Biochemist: The target is the transcription factor NikR nickel binding C-terminal domain-containing protein from Bacillota.

Target sequence: MVLEERIGVIGIVVEDRENAARKINSILSEHAEIIVGRMGVPYRERNLSVISLIIDGTTDEIGAMTGKLGGIMGVQVKSALVKKKPAEK

Starting minibinder: DEITAEKILDYIESLGDKFIEEIEKARKKGKSLRSPYERFFESFLNMMREITGDDDIPFDFELVRRQ

Predicted complex (target, then binder):
């Protein structure tokens, strides 16, 4: 297995909670080197914020960030990354 | 009204899959990745406009070039 940089996207849906927003911003700042771009949009009807990221980093770097994000109460995270195919022969 | 967090994340994943295809093509041709970056965020914004029904929905956006 080769450590290589992967490009992908991360979706984040956040309940409207002050503590969650602060924790997210802190984590994103901590991992700023792998973040290519970000966009945040309110979904006021559901009291949610929706954030999308483009990221470029190693699987370890990306996993560390997403793991921290997913550990926040009221936050759901999903990613789509360039992945090795199951049939890599 | 039936849109859940899970559905929103599924939509973003689908946009991400398309984005990944564009990135792979651009890399093979030695082209800039900026257009795929911009198209992903434009698609995401358009998706949120459709979901919320608000064409004037506010957003925060930052695109940072890294090596």
């Amino acid at each position: 297995m080769v450590l290589e940089e992967r490009i992908g996207v991360i979706g984040i849906v956040v309940e409207d909670r002050e503590n969650a927003a602060r924790k997210i911003n802190s984590i994103l700042s901590e991992h700023a080197e792998i973040i290519v771009g970000r966009m945040g949009v309110p979904y006021r009807e559901r009291n949610l914020s929706v954030i999308s990221l483009i990221i470029d980093g190693t699987t370890d770097e990306i996993g560390a960030m997403t793991g921290k994000l997913g550990g926040i109460m009221g936050v759901q995270v999903k990613s789509a990354l360039v992945k090795k195919k199951p049939a890599e022969k | 009204d039936e849109i859940t967090a899970e559905k929103i994340l599924d939509y973003i994943e689908s946009l991400g899959d398309k984005f990944i295809e564009e990135i792979e093509k651009a890399r093979k041709k030695g082209k800039s990745l900026r257009s795929p970056y911009e198209r992903f965020f434009e698609s995401f914004l358009n998706m949120m406009r459709e979901i919320t029904g608000d064409d004037d929905i506010p957003f925060d956006f930052e695109l940072v070039r890294r090596q």

All structures and outcomes here are computed predictions, so real binding may differ.

Evaluate D17E/F41L/F44Y/T52I: better, worse or equivalent? Binder F41 and F44 flank target M39, D17 grazes target A80, and T52 meets target Y43.

Structural biologist: Predicted worse, so the start remains the current lead. L41 keeps only target M39, losing G37, R38 and I54. That loss may outweigh Y44's new hydrogen bonds to the target backbone.

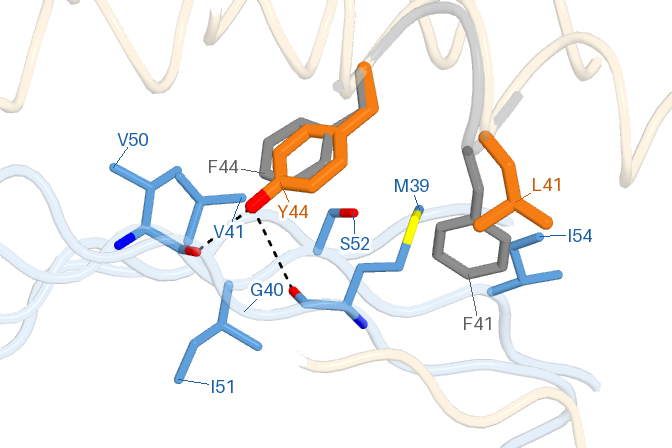
F41L/F44Y near target M39, V50 and I54, with old side chains gray, new ones orange and target residues blue. The close-ups each come from a single predicted structure, whose polar contacts are dashed; the description keeps to bonds found in a majority of the models.

Biochemist: Does Y37F/F40K/L45A/R66K at least match the current lead? Y37 touches target V36 and I54, F40 target V9, S52 and I54, and L45 target M39.

Structural biologist: No, it is predicted to fall far short. No reliable binding arrangement emerges, but burying lysine in a largely nonpolar patch is a plausible cause.

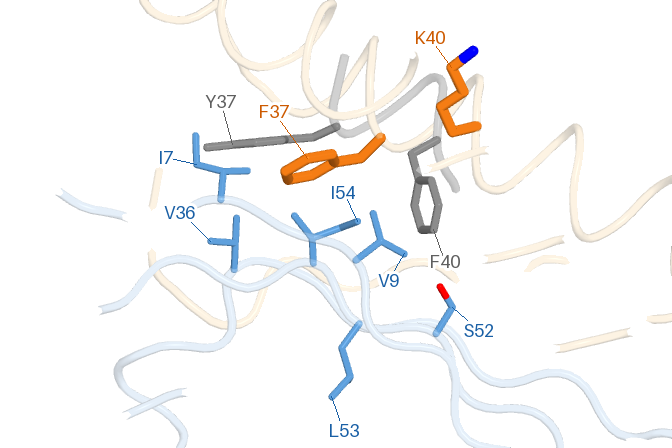
Y37F/F40K near target V9, V36 and I54.

Biochemist: Tell me plainly whether A5I/G16A/I20L/V64F helps or harms. A5 touches target V13, G16 grazes target V9, I20 meets target A80 through V82, and V64 shares a backbone hydrogen bond with target V36.

Structural biologist: It helps predicted binding and becomes the current lead. I5 adds target E15, L48 and Q76, A16 settles against target V9, L20 reaches target I7, and F64 covers target I35 through G37. Fuller packing probably contributes, though no substitution is isolated.

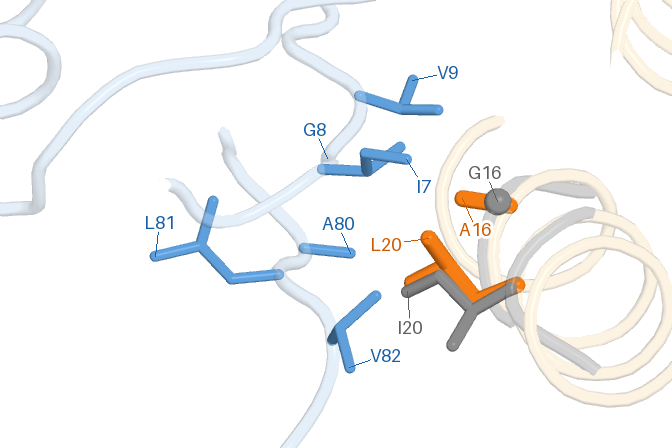
G16A/I20L near target I7, V9 and V82.

Biochemist: Is I8E/F44I/F64L predicted to bind more tightly? I8 touches target V13, Y43 and V50, F44 spans target M39, V41 and V50 through S52, and F64 covers the target's V36 region.

Structural biologist: No, far less tightly in the prediction, with no dependable placement. Burying a charge while removing two aromatic rings could undermine the hydrophobic interface.

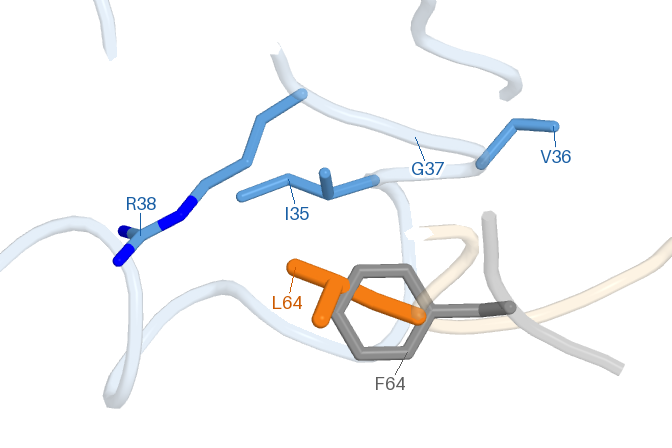
F64L near target I35, V36 and G37.

Biochemist: Is I5V/F40R/P58A predicted to destabilize the association? I5 sits by target V13, F40 on target V9 and I54, and P58 against target P42 and R44.

Structural biologist: Yes, expected stability drops sharply, and the binder's position is uncertain. Both designs with a charge at binder position 40 fare badly, suggesting it needs a nonpolar group.

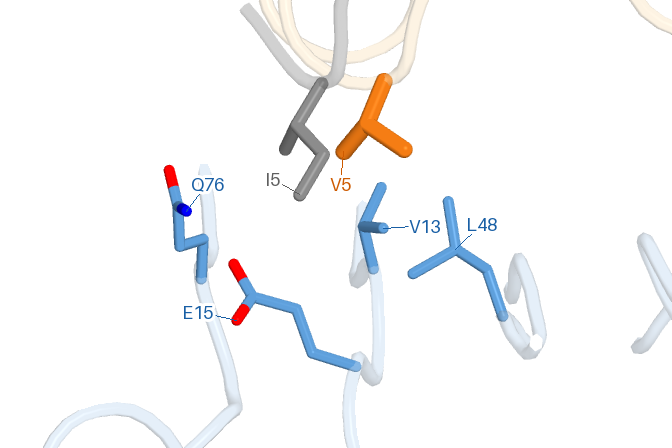
I5V, overlaid on the earlier pose, near target V13, E15, L48 and Q76.

Biochemist: Is I8L/F44M/I57T better, worse or equivalent? Binder I8 and F44 share target V50, while I57 touches target V41 and P42.

Structural biologist: A worse binder, as modelled. L8 retains only target V13, M44 only target S52, and T57 only target P42. Shape seems to matter alongside hydrophobicity.

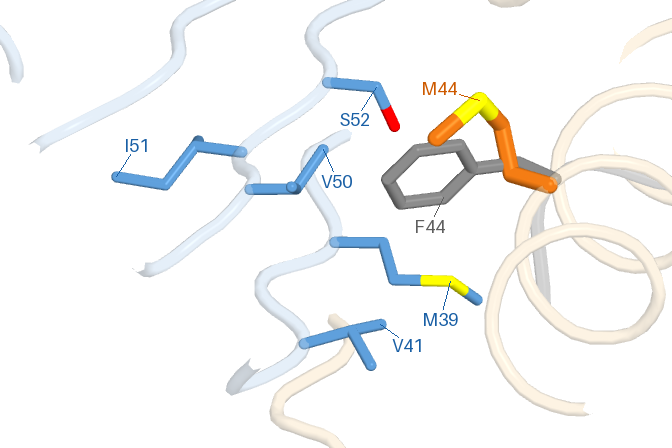
F44M near target M39, V50 and S52.

Biochemist: I need something as good as the current lead. Does E13Y/L20P/F59D qualify? E13 forms a salt bridge with target K78, L20 touches target I7 and A80 through V82, and F59 meets target M39.

Structural biologist: No, predicted binding is far weaker. P20 keeps only target V82, and proline probably distorts the first helix. D59 also puts a charge against the target's nonpolar M39.

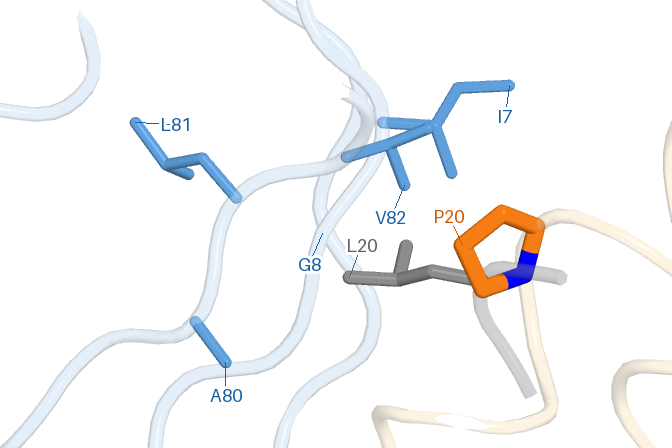
L20P near target I7, A80 and V82.

Biochemist: Does L20R/F44Y/L45I/L63A help or harm? L20 spans target I7 and A80 through V82, F44 and L45 share target M39, and L63 touches target V36.

Structural biologist: It harms computed binding. R20 holds only target V82, A63 loses contact, and binder D60 loses its backbone bond to target G40. Y44 bonds to the backbone of target V50, apparently without making up the difference.

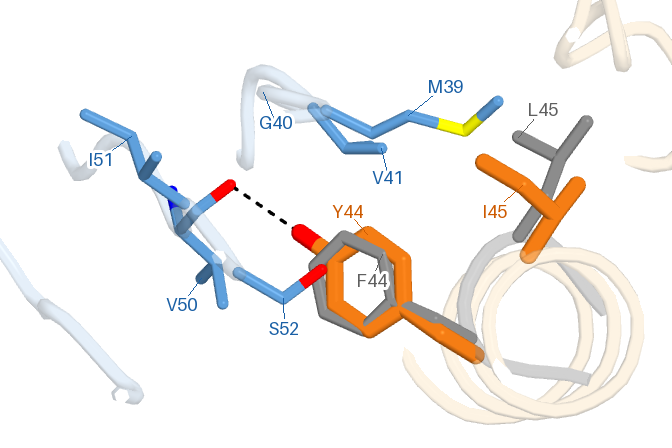
F44Y/L45I near target M39, V41 and V50.

Biochemist: Does L9E/R27Q/F41V tighten modelled binding? L9 lies across target G11 through V13, Q76 and K78, R27 grazes target I7, and F41 covers target G37 through M39, S52 and I54.

Structural biologist: No, it is expected to be much looser. E9 keeps only target K78, V41 only target M39, and the salt bridges from binder D10 and E13 vanish. Lost hydrophobic burial probably outweighs Q27's new bonds to the target backbone.

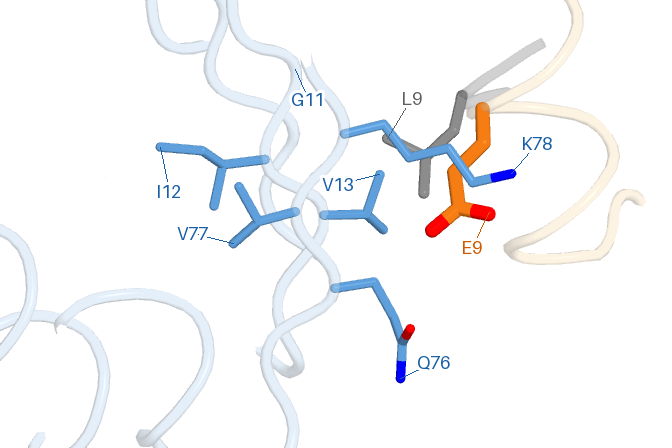
L9E near target G11, V13 and K78.

Biochemist: Is I5K/D60N/E62L expected to make the complex less stable? I5 touches target V13, E15, L48 and Q76, while D60 and E62 pair with target G40 and R38.

Structural biologist: No, predicted stability is about the same, and the current lead stays. K5 forms a salt bridge with target E15. Both pairings survive, presumably because they run backbone to backbone.

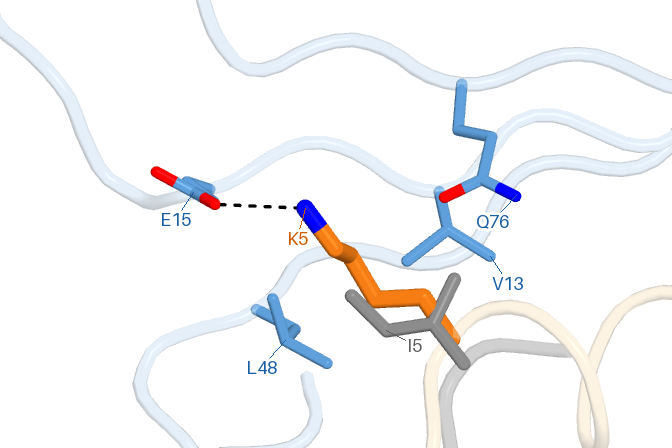
I5K near target V13 and E15.

Biochemist: How does E13R/L45F/D60S compare? E13 pairs with target K78, L45 touches target M39, and D60 bonds to target G40.

Structural biologist: It is predicted to bind worse. R13 trades the salt bridge for contact with target A80, and S60 loses the backbone bond. Either could matter, and side chains may influence backbone pairing after all.

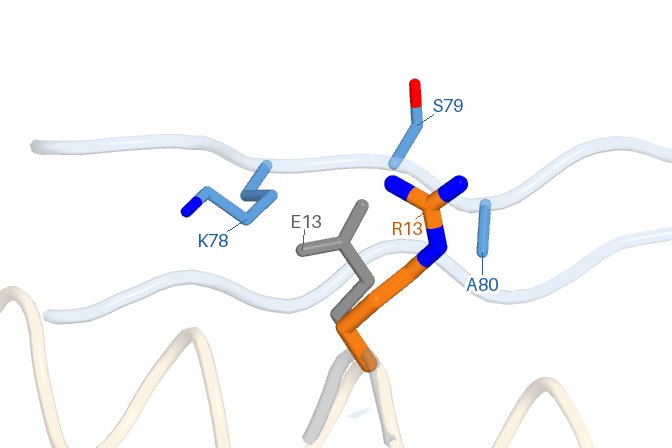
E13R near target K78 and A80.

Biochemist: Does E2P/E13I/F59Y clear the current lead's bar? E2 has no steady partner, E13 pairs with target K78, and F59 touches target M39.

Structural biologist: Yes, it surpasses it in the prediction and becomes the current lead. P2 meets target R46, I13 lies along target K78 through A80, and Y59 keeps target M39. Added packing may repay the lost salt bridge, though the contributions cannot be separated.

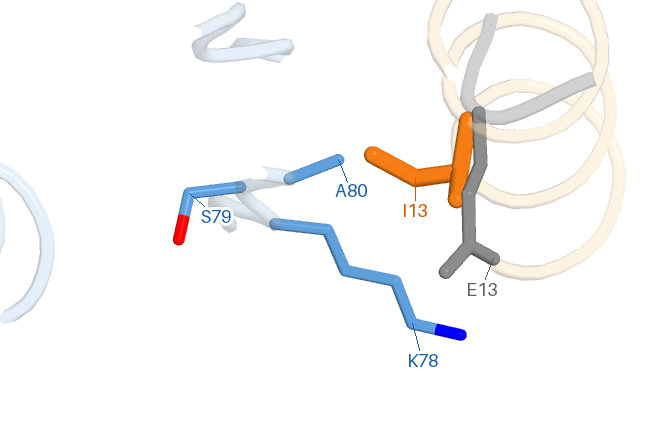
E13I near target K78, S79 and A80.

Biochemist: Plainly, does K25D/R27D/K28A help? K25 has no steady contact, R27 grazes target I7 and V82, and K28 sits near the like-charged target K85.

Structural biologist: It harms modelled binding. D27 and A28 only brush target K85, while distant contacts with target R46 and V77 disappear. The local contacts don't explain the decline.

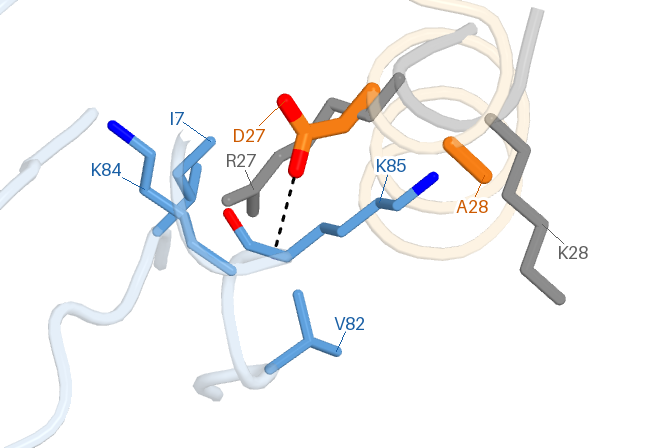
R27D/K28A near target I7, V82 and K85.

Biochemist: Is E24Q/K28A/Q67N expected to bind more tightly? E24 rests on target V82, K28 neighbors target K85, and Q67 has no steady partner.

Structural biologist: No, about as tightly by prediction, so the current lead stays. A28 removes the like-charge pairing, but packing on target V82 and I7 thins. These effects may cancel or simply be small.

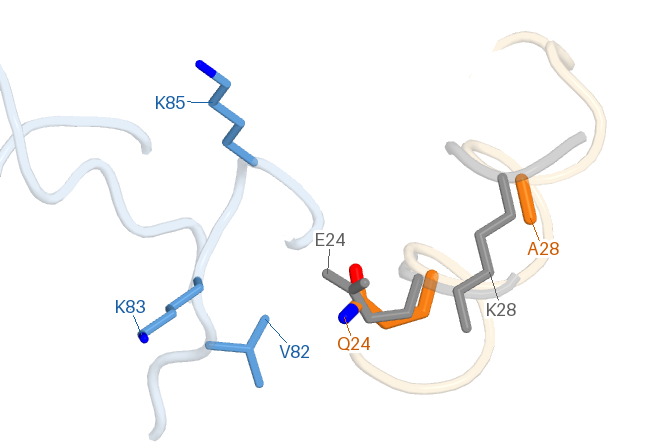
E24Q/K28A near target V82, K83 and K85.

Biochemist: Does F19M/F41L/F64Y weaken the predicted association? F19 touches target I7, V9 and I54, while F41 and F64 share target G37.

Structural biologist: Yes, it is computed to be less stable. M19 keeps only target I54, and L41 only target M39 and I54, while Y64 preserves its contacts. The lost rings probably cover the sheet better.

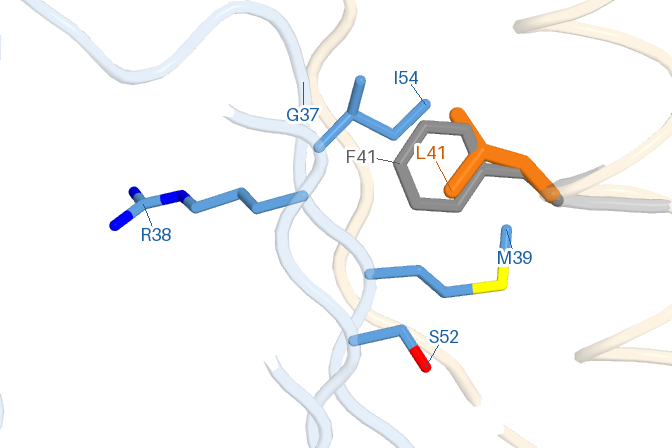
F41L near target G37, M39 and I54.

Biochemist: Evaluate L9I/I12S/E62K. Binder L9 and I12 both lie over target G11, and E62 shares a backbone bond with target R38.

Structural biologist: A far worse binder, by prediction. I9 loses target I12, and S12 scarcely reaches target G11. Serine probably leaves a gap over that glycine, and K62, though still bonded, may repel target R38.

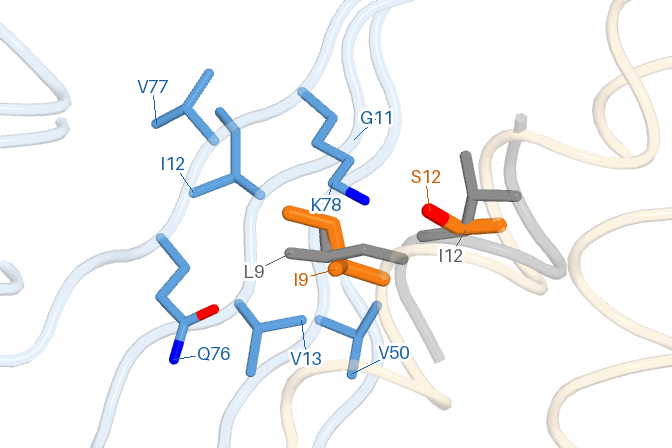
L9I/I12S near target G11, V13 and K78.

Biochemist: Which design comes out best?

Structural biologist: The best predicted binder carries A5I/G16A/I20L/V64F plus E2P/E13I/F59Y: DPITIEKILDYIISLADKFLEEIEKARKKGKSLRSPYERFFESFLNMMREITGDDDIPYDFELFRRQ

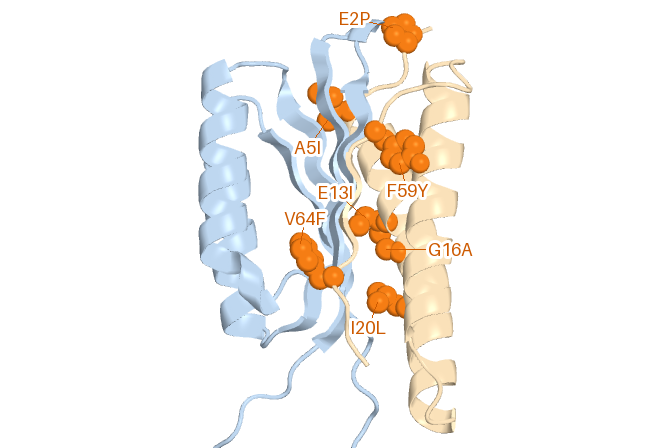
The final complex, with the target pale blue, the binder pale orange and side chains changed from the start as orange spheres.

Biochemist: What does this target want from a binder?

Structural biologist: The predictions favor broad hydrophobic coverage of its sheet, although grouped substitutions make each preference an inference. On the binder's first helix, that means aliphatic I8, L9, I12 and L20, small A16 and aromatic F19, with isoleucine suiting positions 5 and 13. On the second, they favor the rings of F40, F41 and F44 over target V9, M39, V50 and I54. Binder positions 60, 62 and 64 should keep their backbone bonds to target G40, R38 and V36, with a ring at 64 adding coverage.

They disfavor charges at binder positions 8, 9, 20 and 40, proline within the first helix, and smaller side chains in the aromatic core. Polar changes look safer at the rim, such as positions 5 and 24, but bring no predicted gain.